The target was a DUF4327 domain-containing protein from Oscillatoriales, a group of cyanobacteria; the sequence used may be just one domain of it.

Target sequence: MSQQVIHQMEKLQRQVHSLVKSDLIKPTDSLWKIAFLYGAEWEYWKRELLEFGFSMQDPISELLAVEGWDED

The starting design was an 85-residue minibinder: SEEEDEEESEIIKIIKKLLDKFDKKFEKAVEELLEAAAAAAEGEDEDLEESSKAIKEIPSEIDEIFKSLQKKFIKIVIFLLKLIN

Backbone model:
Amino acid sequence: MSQQVIHQMEKLQRQVHSLVKSDLIKPTDSLWKIAFLYGAEWEYWKRELLEFGFSMQDPISELLAVEGWDED
Amino acid sequence: SEEEDEEESEIIKIIKKLLDKFDKKFEKAVEELLEAAAAAAEGEDEDLEESSKAIKEIPSEIDEIFKSLQKKFIKIVIFLLKLIN
């Protein structure tokens, strides 16, 4: 019996997608805007986003457009 | 059902406006930081070592600005949520 592990960035992506659906944020907003909502965890997510080649000024829509997070 | 929708909508609108306000405060504070750094570079003098240190610290200063604003934002959101309860 195999178990699948969801990539941490996919978890972030799902959460952000939900925030857009609830109209709290817009796809054209920068990634800094979602950082306000993550409390102390924003530093971790900022580091992960930078490692994946994002800039915090990038629009949220770029995060939502990623289809796979497997770097390996 | 309609009464619940109005309360949820009002709360979401308040939080959305607050988030937009803090996002703009952050953008303005960063702009002011960068303008001050640009002005300092334009007036370069014999203190090049000090200018180089100031430029290297800009990313950390942006993070500190964000931390300060985020703490205030979170405090207000928590306060608002307590008013509902």

The site lay mostly on target helices, with Trp32, Phe36, Leu37 and Trp42 offering hydrophobic surface, Lys33, Glu43 and Lys46 supplying charge, and loop residues such as Leu24 alongside. The binder met it with two helices. All structures and binding effects described here were computed, not measured. Each step made one or more swaps in the incumbent, the best design up to that point, and was judged against it.

## Step 1: Ile12 and Lys25

Ile12 to His and Lys25 to Glu changed first-helix residues that had no steady contact with the target. Where these swaps were made, predicted affinity fell sharply. No reliable bound pose emerged, and the starting design stayed. The original contacts did not explain the loss, and neither swap could be singled out.

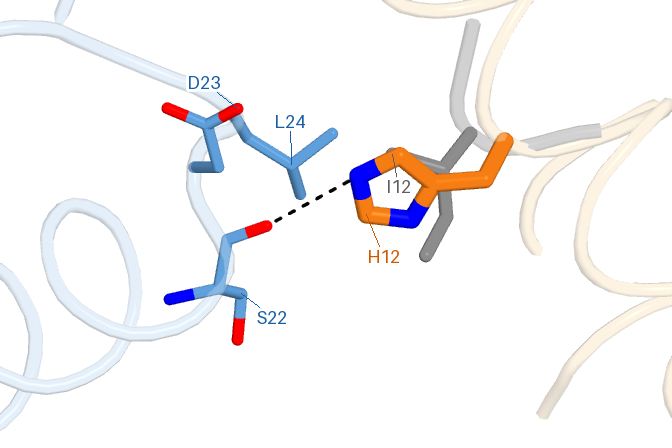
Ile12 to His near target Ser22, Asp23 and Leu24, with the old side chain gray, the new one orange and target residues blue. Here and below, any dashes link polar atoms that lie close in one sampled model; the text goes by what most predictions agree on, which may be fewer bonds.

## Step 2: Asp23 and Ile74

Binder Asp23 to Glu lengthened a first-helix residue lying against target Lys33, while Ile74 to Gln, in the second helix, replaced one that only grazed target Phe36. The pair was predicted to weaken binding greatly. The binder could not be placed with confidence, and both swaps were dropped. Polar glutamine may have disturbed the packing around position 74, but this step could not separate the two effects.

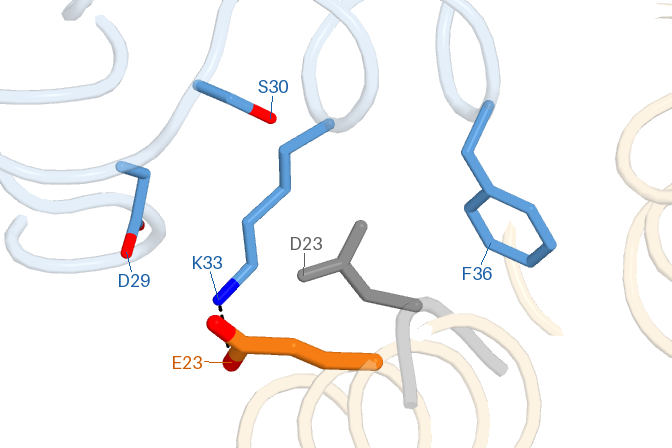
Binder Asp23 to Glu, with target Asp29, Ser30, Lys33 and Phe36.

## Step 3: Phe22

Phe22 to Tyr added a hydroxyl to a first-helix ring resting on target Phe36. In its presence, modelled binding appeared essentially unaffected. Tyrosine kept the same contact, suggesting that the ring did the work and the hydroxyl added little. The incumbent kept phenylalanine.

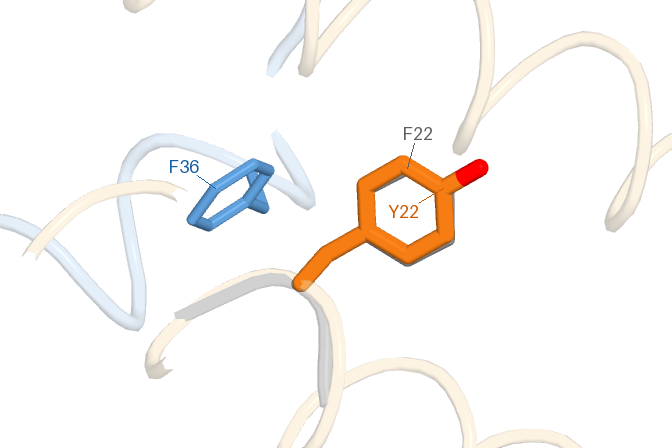
Phe22 to Tyr beside target Phe36.

## Step 4: Lys16

Lys16 to Tyr replaced a first-helix residue that formed a salt bridge with target Asp23 and leaned on target Leu24. This swap strengthened predicted binding. Tyrosine gave up the salt bridge but covered target Leu19, Leu24, Ile25 and Leu37. Exposed salt bridges often earn little because water competes for both charges, so burying this aliphatic patch under a broad ring was probably the better trade. The variant became the incumbent.

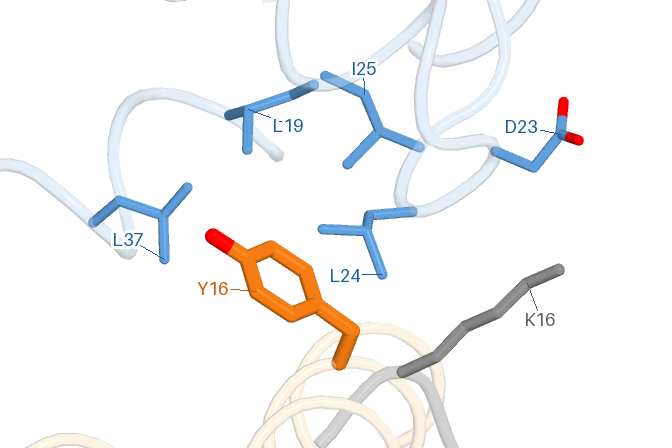
Lys16 to Tyr, with target Leu19, Asp23, Leu24, Ile25 and Leu37.

## Step 5: Leu69 and Ile76

Leu69 to Tyr and Ile76 to Ala both lay in the second helix, where Leu69 touched target Phe36 and Ile76 had no lasting target contact. With both made, computed affinity climbed. Tyr69 stayed on Phe36, Ala76 remained off the target, and binder Asp23 now reached Phe36 too. A ring may have fitted Phe36 better, or alanine may have helped the helices settle; the credit belonged to the pair. Both were carried forward.

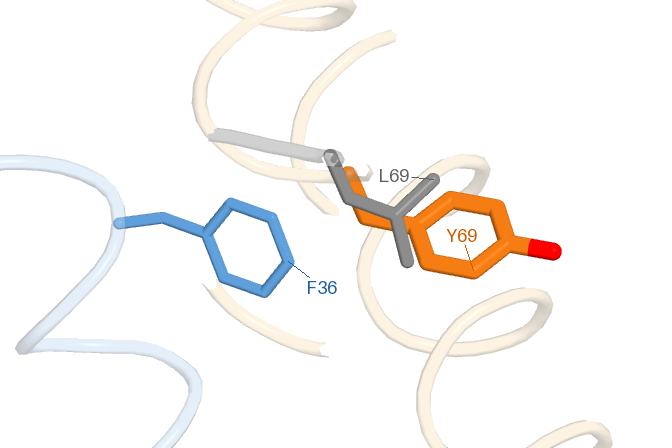
Leu69 to Tyr beside target Phe36.

## Step 6: Gln70

Gln70 to Ile altered a second-helix residue that hydrogen-bonded to the target backbone at Ala35 and Gly39 and to Trp42, while nestling against Phe36, Gly39 and Trp42. The prediction was much weaker binding, with no dependable pose. Isoleucine's side chain cannot form hydrogen bonds, so it probably left those polar groups without a partner. Gln70 stayed.

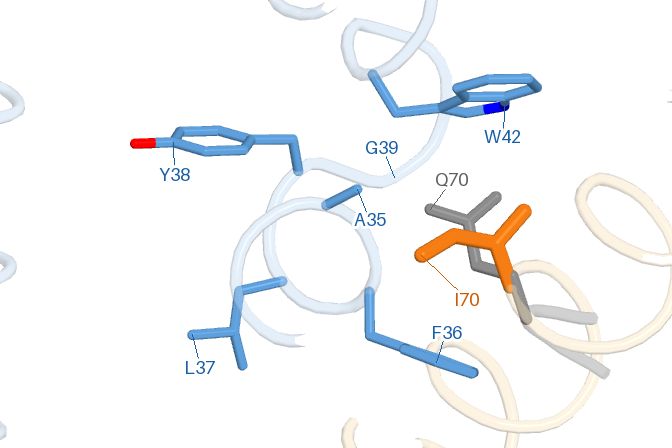
Gln70 to Ile, laid onto the earlier design's pose, with target Ala35, Phe36, Leu37, Tyr38, Gly39 and Trp42.

## Step 7: Asp23 and Lys67

Binder Asp23 to Asn neutralized a residue that touched target Lys33 and Phe36 and sat near the like charge of target Asp29. Lys67 to Arg changed a second-helix residue that lay on target Trp42 and paired with Glu43. With these swaps, predicted binding appeared about the same. Asn23 kept the packing without the repulsion, while Arg67 kept the salt bridge but lost Trp42. The effects may have been small or may have cancelled, and neither swap was adopted.

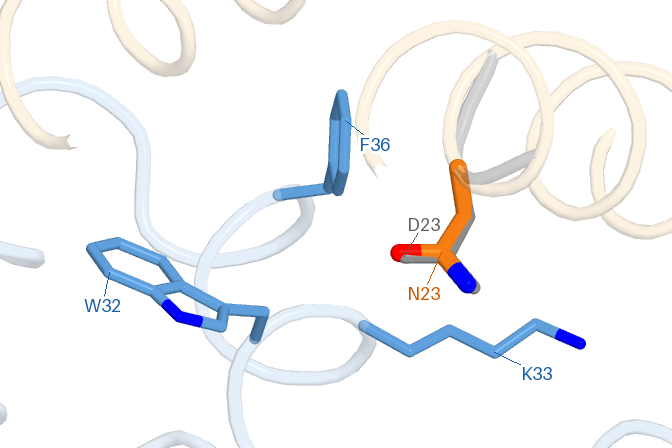
Binder Asp23 to Asn, with target Trp32, Lys33 and Phe36.

## Step 8: Ile15

Ile15 to Lys put a charge at a first-helix position with no steady target contact. The swap weakened modelled binding. Lysine just brushed target Leu37, and binder Gln70 gained a hydrogen bond to the backbone of target Phe36. A charge beside hydrophobic surface, or poorer packing within the binder, may have outweighed that gain. Ile15 was retained.

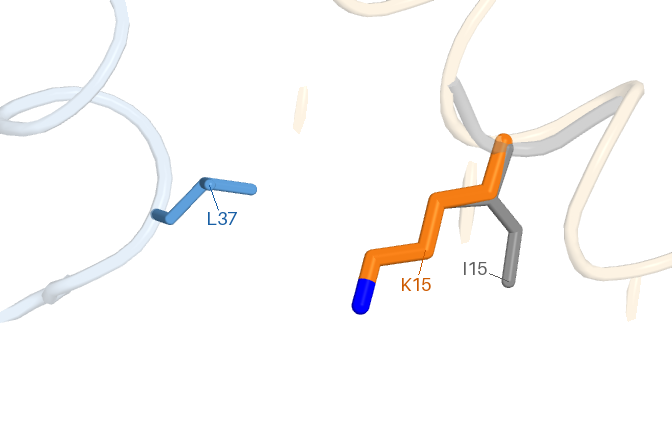
Ile15 to Lys near target Leu37.

## Step 9: Asp63

Asp63 to Glu lengthened a second-helix residue that rested on target Trp42 and formed a salt bridge with Lys46. Where this swap was made, expected affinity slipped. Glutamate kept both interactions, so the contacts offered no explanation; perhaps the longer side chain lost more freedom in making them. The incumbent stood.

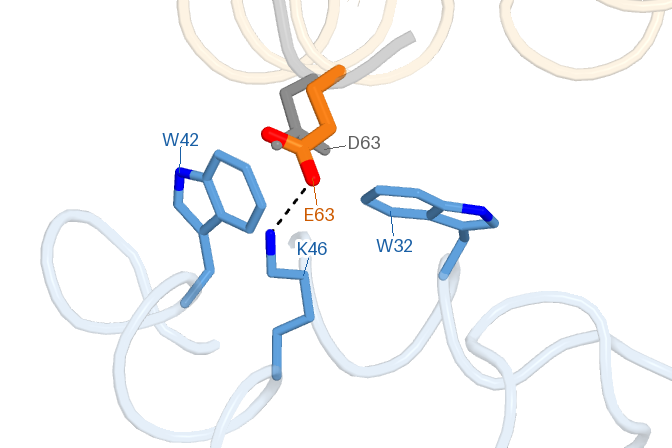
Asp63 to Glu, with target Trp32, Trp42 and Lys46.

## Step 10: Ile15 and Asp23

Ile15 to Lys, at a position clear of the target, was combined with binder Asp23 to Glu, which lay against target Lys33 and Phe36. Together they were predicted to weaken binding, and were discarded. Lys15 again skimmed target Leu37, Glu23 kept its packing, and binder Phe22 lost touch with Phe36. Lys15 alone had already been costly, so Glu23 need not have been at fault. The pose also survived, hinting that Ile74 to Gln mattered in step 2, although the incumbent had since changed.

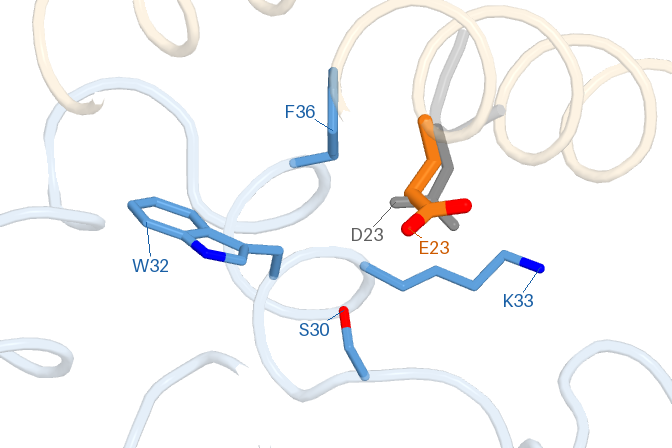
Binder Asp23 to Glu, with target Ser30, Trp32, Lys33 and Phe36.

## Step 11: Ile62

Ile62 to Pro replaced a second-helix residue sitting against target Trp32. In its presence, computed binding appeared greatly diminished, and no convincing complex formed. Proline lacks the backbone amide hydrogen that a helix uses, so it may have distorted the helix as well as removing hydrophobic cover. Ile62 remained.

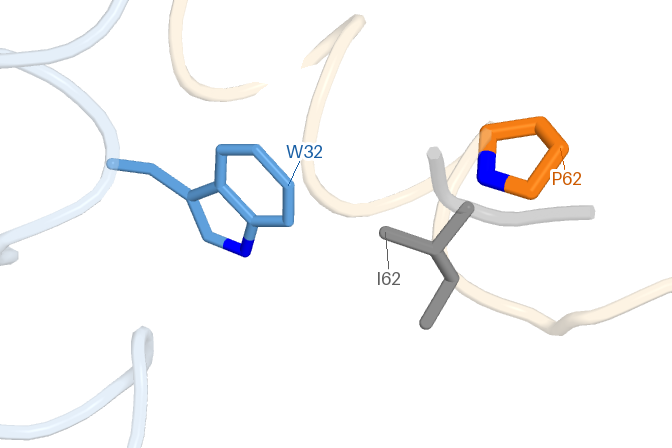
Ile62 to Pro beside target Trp32.

## Step 12: Tyr16

Tyr16 to Met exchanged the ring spanning target Leu19, Leu24, Ile25 and Leu37 for a flexible chain. This weakened predicted binding. Methionine reached only Leu24, the same part of the patch that lysine had touched. Hydrophobicity alone seemed insufficient, and the ring's breadth was the likely advantage. Tyr16 was kept.

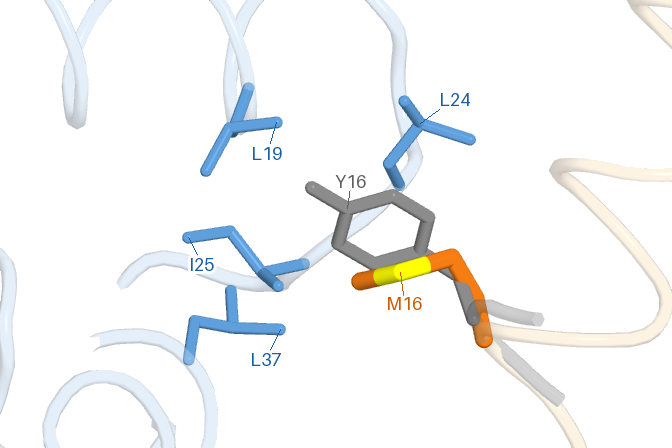
Tyr16 to Met, with target Leu19, Leu24, Ile25 and Leu37.

## Step 13: Leu34 and Phe66

Leu34 to Gln changed a first-helix residue away from the interface, and Phe66 to Ala truncated a second-helix residue set among target Trp32, Ala35, Phe36 and Trp42. With both made, modelled affinity plunged and the pose became unreliable. Emptying that aromatic pocket was the obvious suspect, but Gln34 might also have loosened the binder's fold. Neither was carried forward.

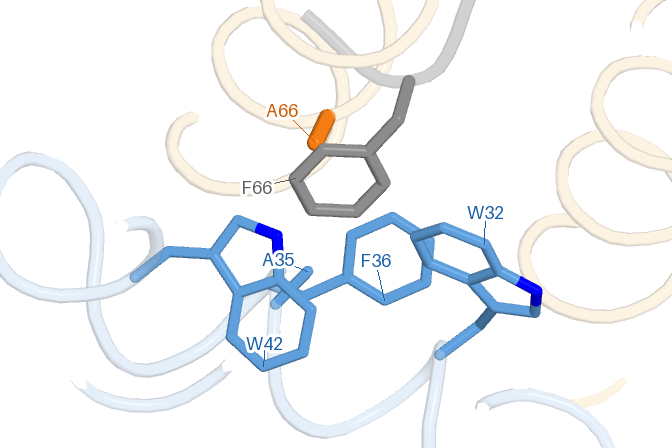
Phe66 to Ala, with target Trp32, Ala35, Phe36 and Trp42.

## Step 14: Tyr69

Tyr69 to Glu substituted an acid for a ring lying on target Phe36. Binding was expected to be far weaker, and no trustworthy pose was found. Leucine and tyrosine had both supported a complex, so this position probably needed nonpolar surface, whereas a carboxylate is costly to pull out of water. Tyr69 stayed.

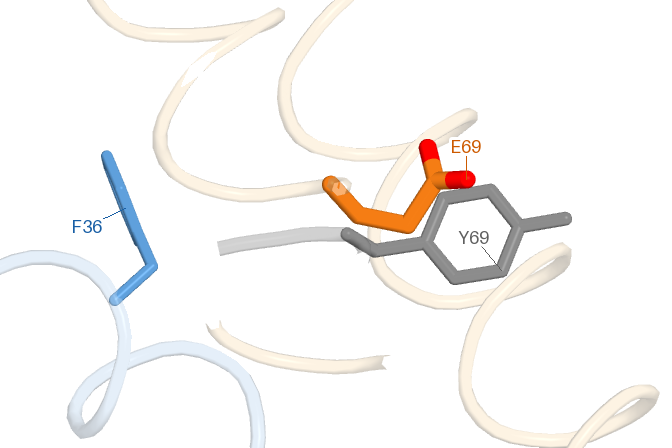
Tyr69 to Glu beside target Phe36.

## Step 15: Phe73

Phe73 to Ile changed a second-helix residue covering target Phe36 and Leu37. With isoleucine present, predicted binding appeared severely diminished, and the binder's placement was uncertain. Although hydrophobic, the shorter, branched side chain probably could not fill the ring's space. The swap was rejected.

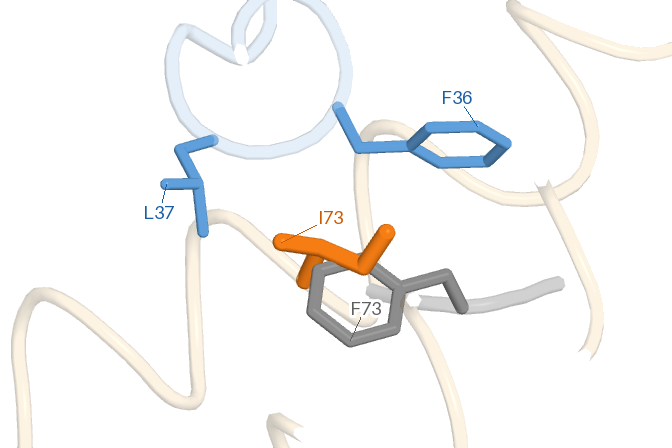
Phe73 to Ile, laid onto the earlier design's pose, with target Phe36 and Leu37.

## Step 16: Phe26

Phe26 to Val shrank a first-helix residue that met target Trp32 and Phe36. The swap greatly weakened computed binding and left no well-defined pose. Valine likely opened a gap against those rings, and it is also a poorer helix former. The incumbent was unchanged.

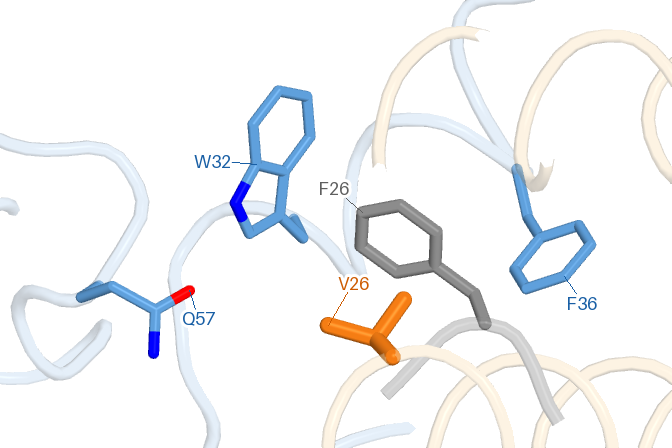
Phe26 to Val, with target Trp32, Phe36 and Gln57.

## Step 17: Leu19 and Glu27

In the first helix, binder Leu19 to Phe enlarged a residue fitted against target Lys33, Phe36 and Leu37, while Glu27 to Leu replaced one that scarcely reached target Ser30. Where both were made, predicted affinity dropped steeply, with no credible complex. Phenylalanine may have crowded a snug space, though a cost from Leu27 could not be excluded. Both were set aside.

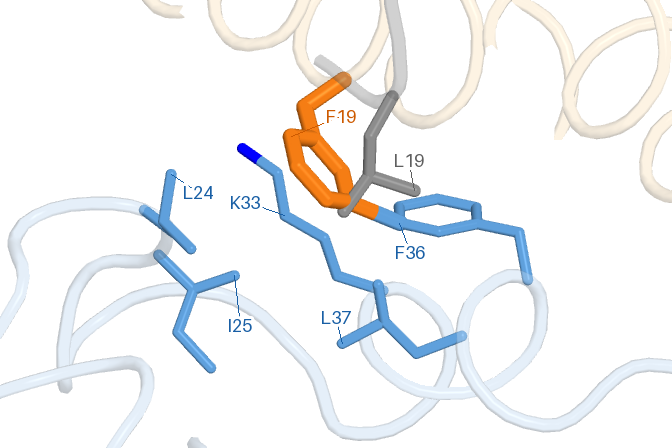
Binder Leu19 to Phe, with target Leu24, Ile25, Lys33, Phe36 and Leu37.

## Step 18: Gln70 and Lys82

Gln70 to Ile, at the residue hydrogen-bonded to target Ala35, Gly39 and Trp42, was paired with Lys82 to Arg, a second-helix position without steady target contact. The forecast was far weaker binding, again without a reliable pose. Ile70 alone had done the same, so the lost hydrogen bonds were probably explanation enough. The incumbent held.

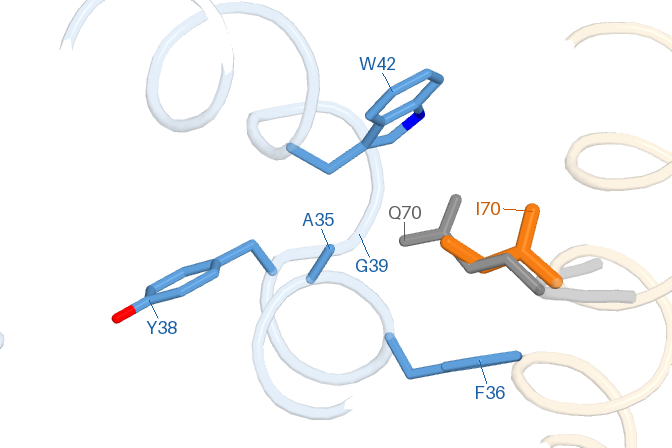
Gln70 to Ile, laid onto the earlier design's pose, with target Ala35, Phe36, Tyr38, Gly39 and Trp42.

## The resulting design

The best design came from step 5 and carried Lys16 to Tyr, Leu69 to Tyr and Ile76 to Ala. It was predicted to bind far better than the start, through a confidently modelled interface in which binder Ile12 also touched target Leu24.

Final sequence: SEEEDEEESEIIKIIYKLLDKFDKKFEKAVEELLEAAAAAAEGEDEDLEESSKAIKEIPSEIDEIFKSYQKKFIKAVIFLLKLIN

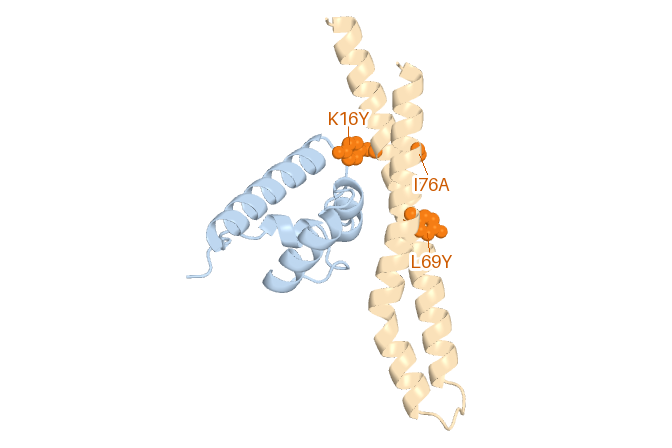
The whole final complex, with the target pale blue, the binder pale orange and side chains that differ from the start as orange spheres.

## What the target wanted

The predictions favored close hydrophobic packing around target Phe36 and its neighbours Trp32, Leu37 and Trp42. On the binder, that meant aromatic rings at 26 and 73, probably phenylalanine at 66 and leucine at 19, isoleucine at 62, either phenylalanine or tyrosine at 22, and nonpolar surface at 69. A broad ring at 16 was preferred for the patch formed by target Leu19, Leu24, Ile25 and Leu37.

Among the binder's polar residues, the predictions favored Gln70 for its hydrogen bonds to the target backbone and Trp42, and aspartate over glutamate at 63, opposite target Lys46. Asparagine at 23 and arginine at 67 were tolerated together. They argued against shrinking the interface rings, placing lysine at 15 or glutamate at 69, putting proline at 62, and assuming that a residue was free to change simply because it made little contact with the target.